# A nanobody against an archaeal helix-turn-helix protein

This site poses a problem of mixed chemistry. Its helices expose hydrophobic side chains among lysines, arginines and glutamates, so a binder must cover greasy surface without stranding the charges beside it. The target is an archaeal HTH cro/C1-type domain-containing protein, and the binder is a nanobody.

Target sequence: MQMLCEKLAKFSIPAVRIAVSDTLYGNYKFSQETIASKLGVAQPAVYKYLRGKYSERVSMVTNFIKSNGIHEPIAKAIISGSDTLKVQEMIERLASSRKVSAYCNSLIKSGK

Starting nanobody: EVQLVESGGGLVQAGGSLRLSCVASGIPLISYMLAWYRQPPGNERDWVATIFGTSPYYADSVKGRFTVSRDNAKNTLYLQMNSLEPEDTATYYCWDVGDAIWGQGTLVTVSS

Every structure here, and every effect on binding, is a computed prediction rather than a measurement. Numbering runs sequentially along each chain and follows no antibody scheme.

At the outset, the nanobody's CDR1 and CDR2 lie across the target's P73, M90 and R93, while CDR3 runs past I70 toward R98 and K99. Each variant carries one mutation and is compared with the parent, the best design up to that point.

## Y58->N

It would seem that Y58->N leaves predicted affinity about where it was. This CDR2 tyrosine only grazes the target's S80, and asparagine does the same, so the ring probably contributes little. The parent stays.

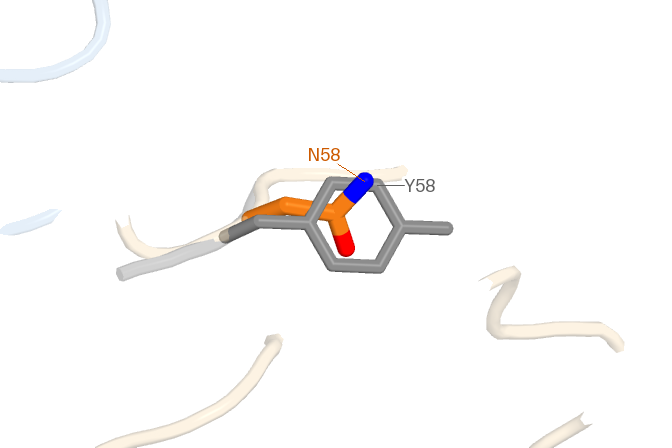
Y58->N, with the old side chain gray and the new one orange; target residues, blue in other close-ups, are too distant to be drawn. These views use one predicted model apiece and draw its polar contacts as dashes; the text counts only contacts that most of the models share.

## Y57->Q

Predicted binding after Y57->Q is, tentatively, unchanged. In CDR2, the tyrosine lies against the target's A77, S80, S82 and M90 and hydrogen-bonds to S82. Glutamine keeps that bond but turns toward the target's D83 and K86, hydrogen-bonding to D83. The pose shifts, bringing the binder's Y37 onto the target's P73 and taking its W47 off K76. Gains and losses apparently cancel, and the mutation is not kept.

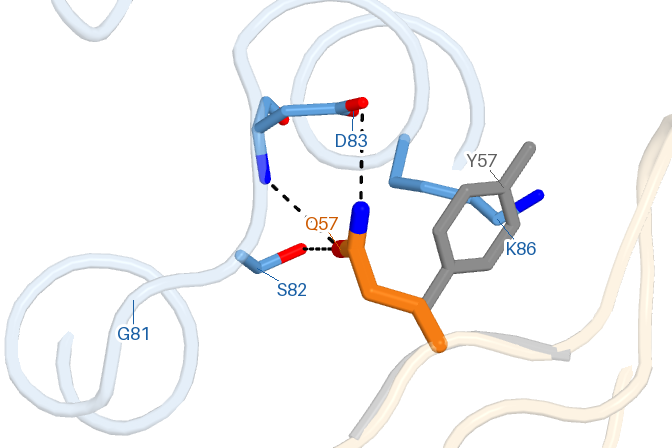
Y57->Q with the target's G81, S82, D83 and K86, the old binder laid onto the new pose.

## I27->D

Seemingly, the I27->D variant has about the same computed affinity as the parent. The CDR1 isoleucine merely brushes the target's R98, whereas aspartate forms a salt bridge with it, and the binder's G98 gains a backbone hydrogen bond to the target's K99. An exposed ion pair may only just repay the cost of displacing water. The parent is retained.

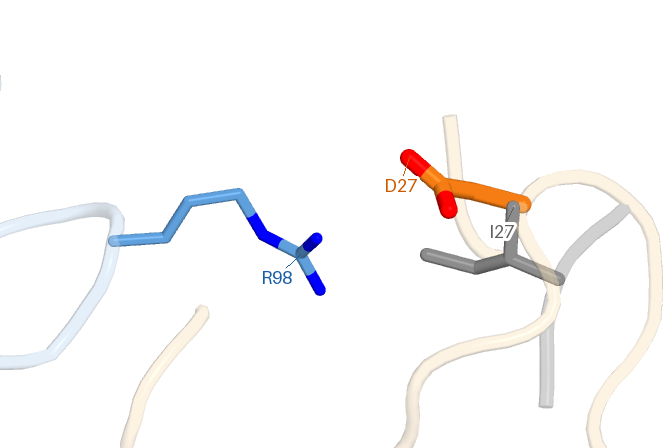
I27->D beside the target's R98.

## M33->Q

The model says M33->Q greatly weakens the interface. This CDR1 methionine nestles among the target's P73, I74 and M90, and with glutamine the binder can no longer be placed with confidence. The side chains are similar in length, which suggests that the trouble is burying a polar amide in a hydrophobic patch. Methionine stays.

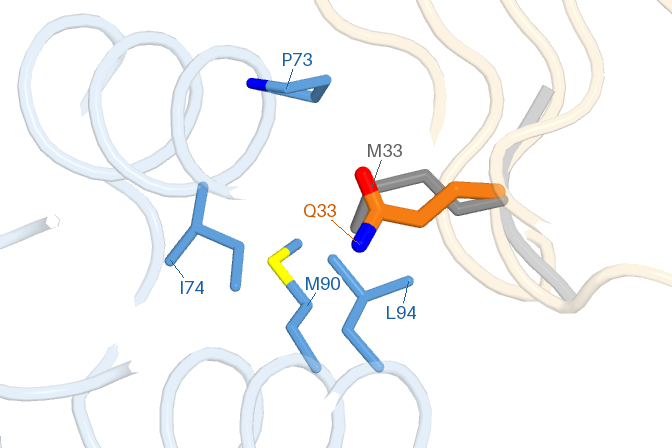
M33->Q with the target's P73, I74, M90 and L94, the variant laid onto the earlier design's pose.

## F52->I

F52->I leaves the binder's predicted hold far looser than the parent's. The CDR2 phenylalanine rests against the target's K86, E89, M90 and R93, and the isoleucine variant has no reliable docking arrangement. Greasiness alone seems insufficient: a flat ring can cover methionine and the aliphatic stems of charged residues, which a shorter, branched side chain probably cannot. Phenylalanine is retained.

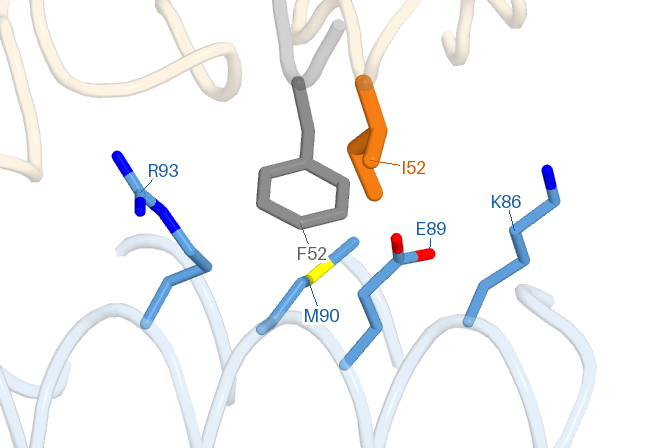
F52->I among the target's K86, E89, M90 and R93.

## W95->I

In a word, the prediction for W95->I is worse. The CDR3 tryptophan covers the target's G69 and P73, while isoleucine makes no lasting contact, and the binder's Y57 also loses touch with the target's S80. Glycine and proline offer a shallow surface that presumably needs a broad ring to reach it. The mutation is dropped.

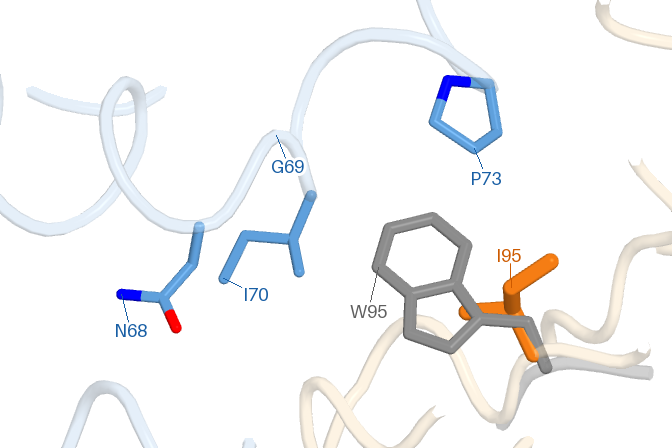
W95->I with the target's N68, G69, I70 and P73.

## D99->F

It would seem that D99->F lowers predicted affinity. The CDR3 aspartate forms a salt bridge with the target's R98, and phenylalanine simply leans on that arginine. Next door, the binder's G98 trades its backbone hydrogen bond to the target's S97 for one to K99. This ring apparently does not make up for what is lost, and aspartate stays.

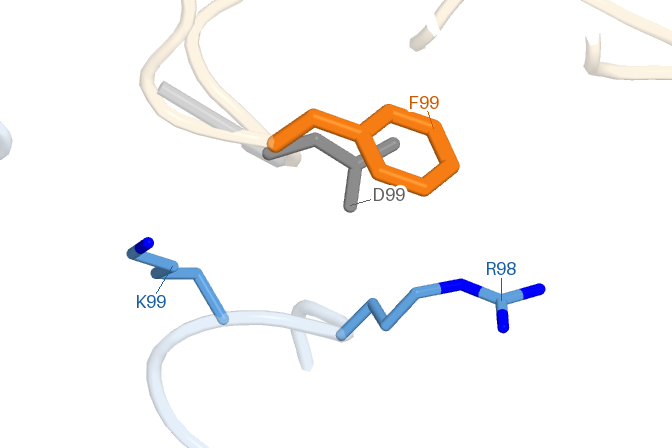
D99->F beside the target's R98 and K99.

## A100->R

Modelled binding after A100->R is, tentatively, reduced. The CDR3 alanine touches the target's K99, but arginine lies against the target's R98, putting two positive charges close together. The pose shifts: the binder's W47 and T50 meet the target's P73, while its V97 leaves that proline and its Y57 slips off S80 and S82. Repulsion is a plausible cause, and the parent stands.

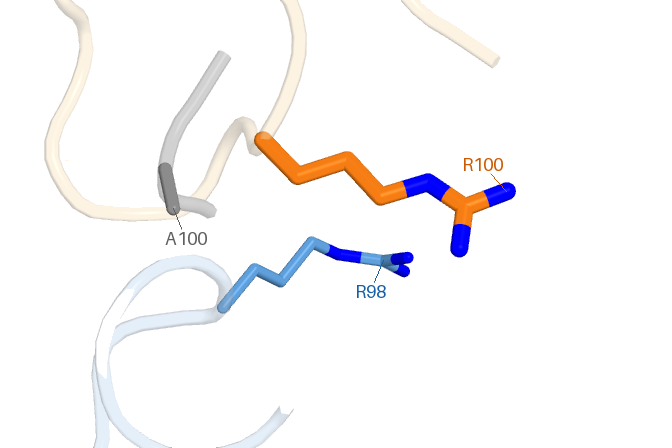
A100->R beside the target's R98, the old binder laid onto the new pose.

## Y57->D

Seemingly, the Y57->D variant has higher computed affinity than the parent. Aspartate gives up the tyrosine's contacts with the target's S80 and M90, but still touches A77, keeps the hydrogen bond to S82 and adds a salt bridge with K86. Elsewhere, the binder's S55 hydrogen-bonds to that lysine, its T50 reaches the target's P73, and its W95 reaches I70.

A short carboxylate appears well placed to serve both the serine and the lysine, which neutral glutamine could not do through charge. This variant becomes the parent.

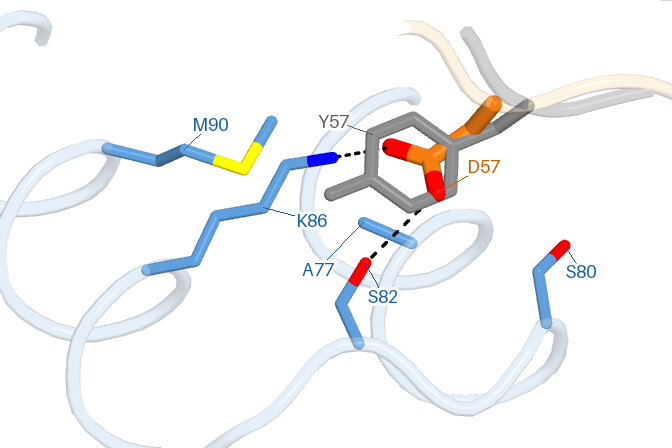
Y57->D with the target's A77, S80, S82, K86 and M90.

## G98->R

The model says G98->R severely weakens the interface. This CDR3 glycine uses its backbone to hydrogen-bond with the target's S97 and K99, and the arginine variant yields no trustworthy complex. A long, positive side chain probably has too little room here, and it would sit near the target's own R98. Glycine stays.

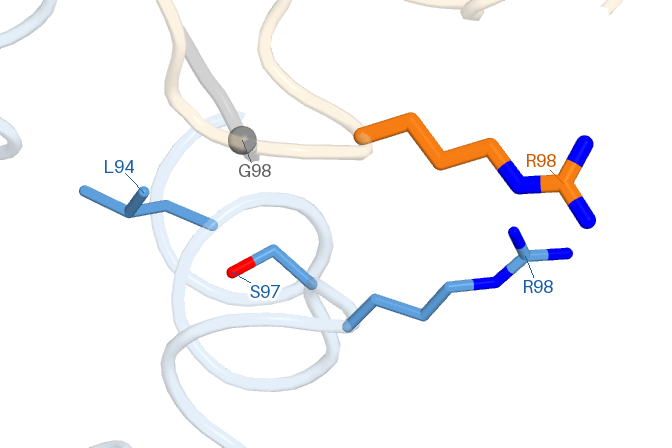
The binder's G98->R with the target's L94, S97 and R98.

## D99->W

D99->W leaves the binder's predicted hold much as it was. Tryptophan keeps contact with the target's R98 but gives up the salt bridge, and the binder's G98 loses its hydrogen bond to the target's S97. Phenylalanine suffered similar losses and fared worse against its own parent. The larger indole may be a better partner for arginine, though the contacts do not settle this and the parents differ. The salt bridge seems replaceable, but the mutation is not kept.

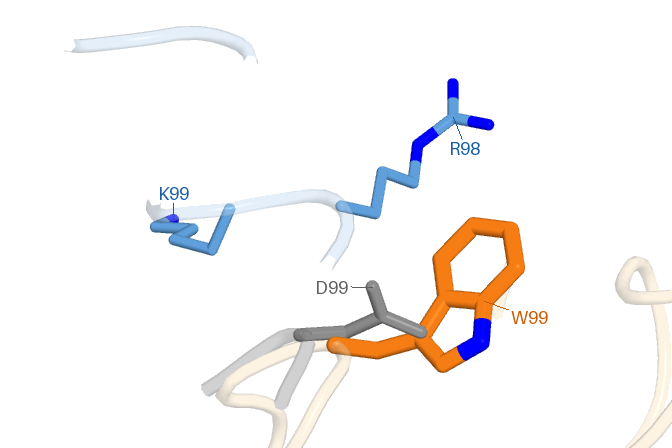
D99->W beside the target's R98 and K99.

## S31->T

Summed up in a word, S31->T is predicted to be worse. The CDR1 serine has no consistent contact with the target, whereas threonine hydrogen-bonds to the target's R93 through both side chain and backbone. The binder's S55 also gains a backbone bond to the target's K86. These contacts do not explain the decline, and they caution against equating added hydrogen bonds with a better design. Serine stays.

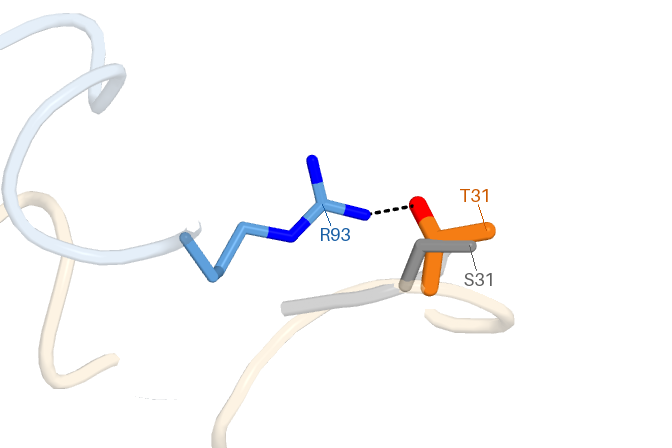
S31->T beside the target's R93.

## Y32->F

It would seem that Y32->F leaves modelled affinity lower. In this parent, the CDR1 tyrosine does not steadily engage the target, and phenylalanine only skims the target's R93. The binder's M33 gains contact with that arginine, and its S55 a backbone bond to the target's K86. Why losing the hydroxyl should hurt is not evident from the interface. Tyrosine is retained.

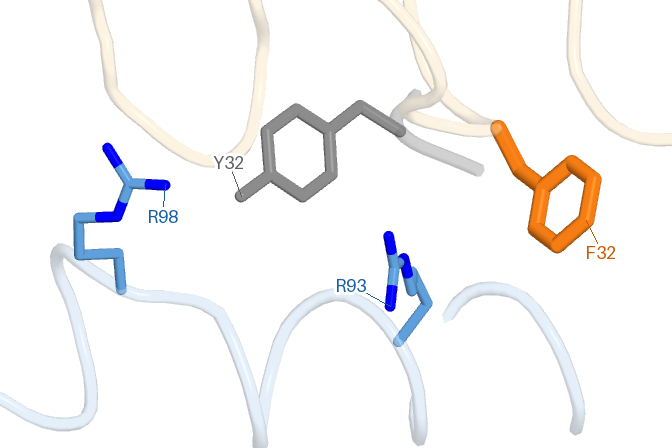
Y32->F with the target's R93 and R98.

## D57->E

Predicted binding after D57->E is, tentatively, reduced. Glutamate keeps the hydrogen bond to the target's S82 and still touches K86, but the salt bridge and the A77 contact are gone. It hydrogen-bonds instead to the backbone of the target's D83, close to that residue's negative charge. The extra methylene seems to carry the carboxylate too far, toward the spot glutamine visited without a charge. Aspartate stays.

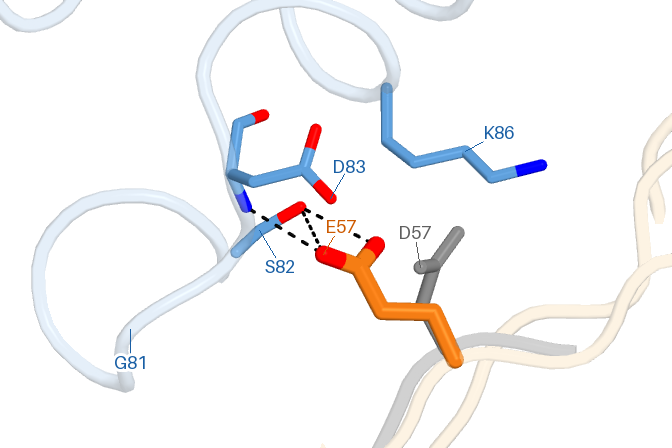
D57->E with the target's G81, S82, D83 and K86, the old binder laid onto the new pose.

## D57->M

Seemingly, the D57->M variant has far lower computed affinity than the parent. Methionine touches the target's A77 and M90, as tyrosine did, but forms neither the hydrogen bond to S82 nor the salt bridge with K86. The binder's T50 also loses the target's P73. Every other residue tried here bonds to S82, which suggests that this position needs a polar group. The mutation is dropped.

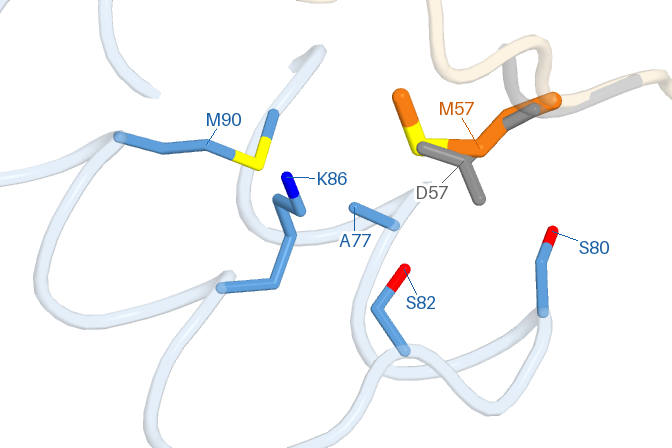
D57->M with the target's A77, S80, S82, K86 and M90.

## A100->I

The model says A100->I strengthens the interface. Alanine touches only the target's K99, while isoleucine keeps that contact and extends to F64, N68 and I70. The binder's G98 loses its hydrogen bond to the target's S97, evidently an affordable price. Isoleucine appears to fill a largely hydrophobic recess that alanine leaves open, without the repulsion that arginine brings. This variant becomes the parent, carrying Y57->D with it.

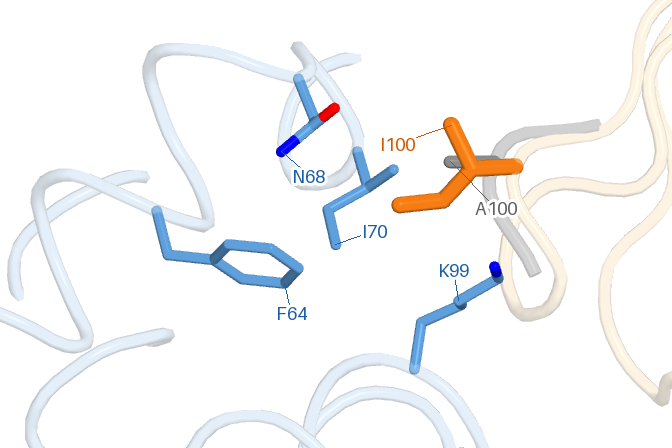
A100->I among the target's F64, N68, I70 and K99.

## G98->A

G98->A leaves the binder's predicted hold about as it was. In this parent, the glycine makes only glancing contact with the target's L94, S97, R98 and K99, and alanine does much the same, apart from missing R98. A methyl group seems to fit, so the earlier arginine result probably reflects bulk or charge more than a strict need for glycine. The parent stands.

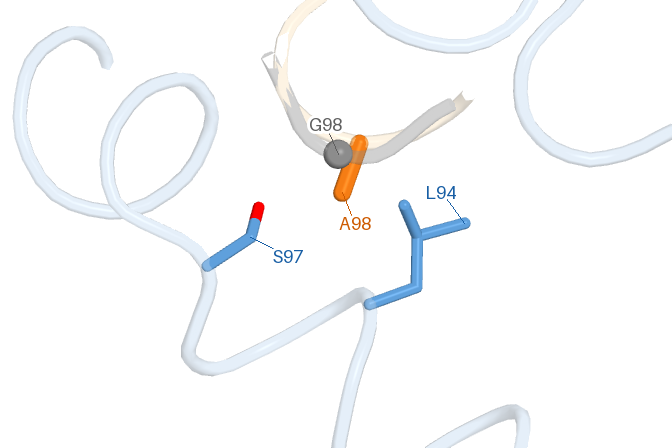
The binder's G98->A with the target's L94 and S97.

## S55->D

In a word, the prediction for S55->D is neutral. The CDR2 serine touches and hydrogen-bonds to the target's K86, and aspartate turns that bond into a salt bridge. The lysine already pairs with the binder's D57, so another carboxylate may have little to add. Serine stays.

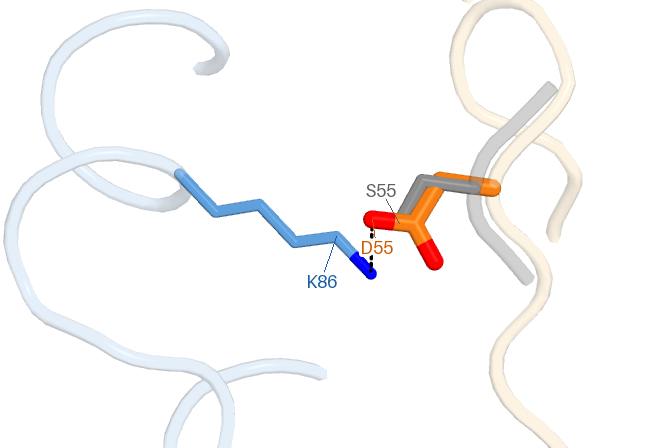
S55->D beside the target's K86.

## The resulting design

The best design overall combines Y57->D and A100->I. It is predicted to bind far better than the starting nanobody, with a confidently modelled interface.

Final nanobody: EVQLVESGGGLVQAGGSLRLSCVASGIPLISYMLAWYRQPPGNERDWVATIFGTSPDYADSVKGRFTVSRDNAKNTLYLQMNSLEPEDTATYYCWDVGDIIWGQGTLVTVSS

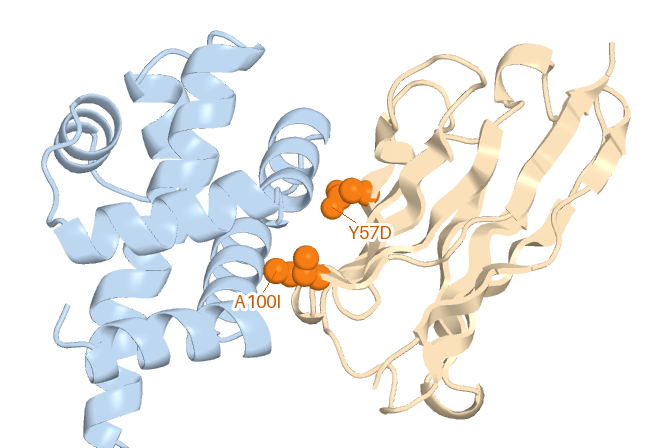
The whole final complex, with the target pale blue, the binder pale orange and the side chains that differ from the start as orange spheres.

## What this target wants

The predictions favor a hydrophobic center with well-matched shapes. On the binder, that means methionine at 33 against the target's P73, I74 and M90, an aromatic ring at 52 over M90 and R93, and tryptophan at 95 across G69, I70 and P73. Isoleucine at binder position 100 extends this surface to the target's F64.

At the CDR2 edge, they favor a short acid at binder position 57, which reaches the target's S82 and K86 while avoiding D83. Binder position 98 is best kept small, and 99 can meet the target's R98 with aspartate or tryptophan. S31 and Y32 in the binder are worth keeping, though the reasons are unclear.

The predictions argue against a polar amide at binder position 33, smaller branched residues at 52 or 95, a longer acid or purely hydrophobic side chain at 57, and arginine at 98 or 100, near the target's basic R98 and K99. Extra salt bridges from binder positions 27 and 55 bring no clear predicted gain, so a charge seems to earn its place only through where it sits and what it replaces.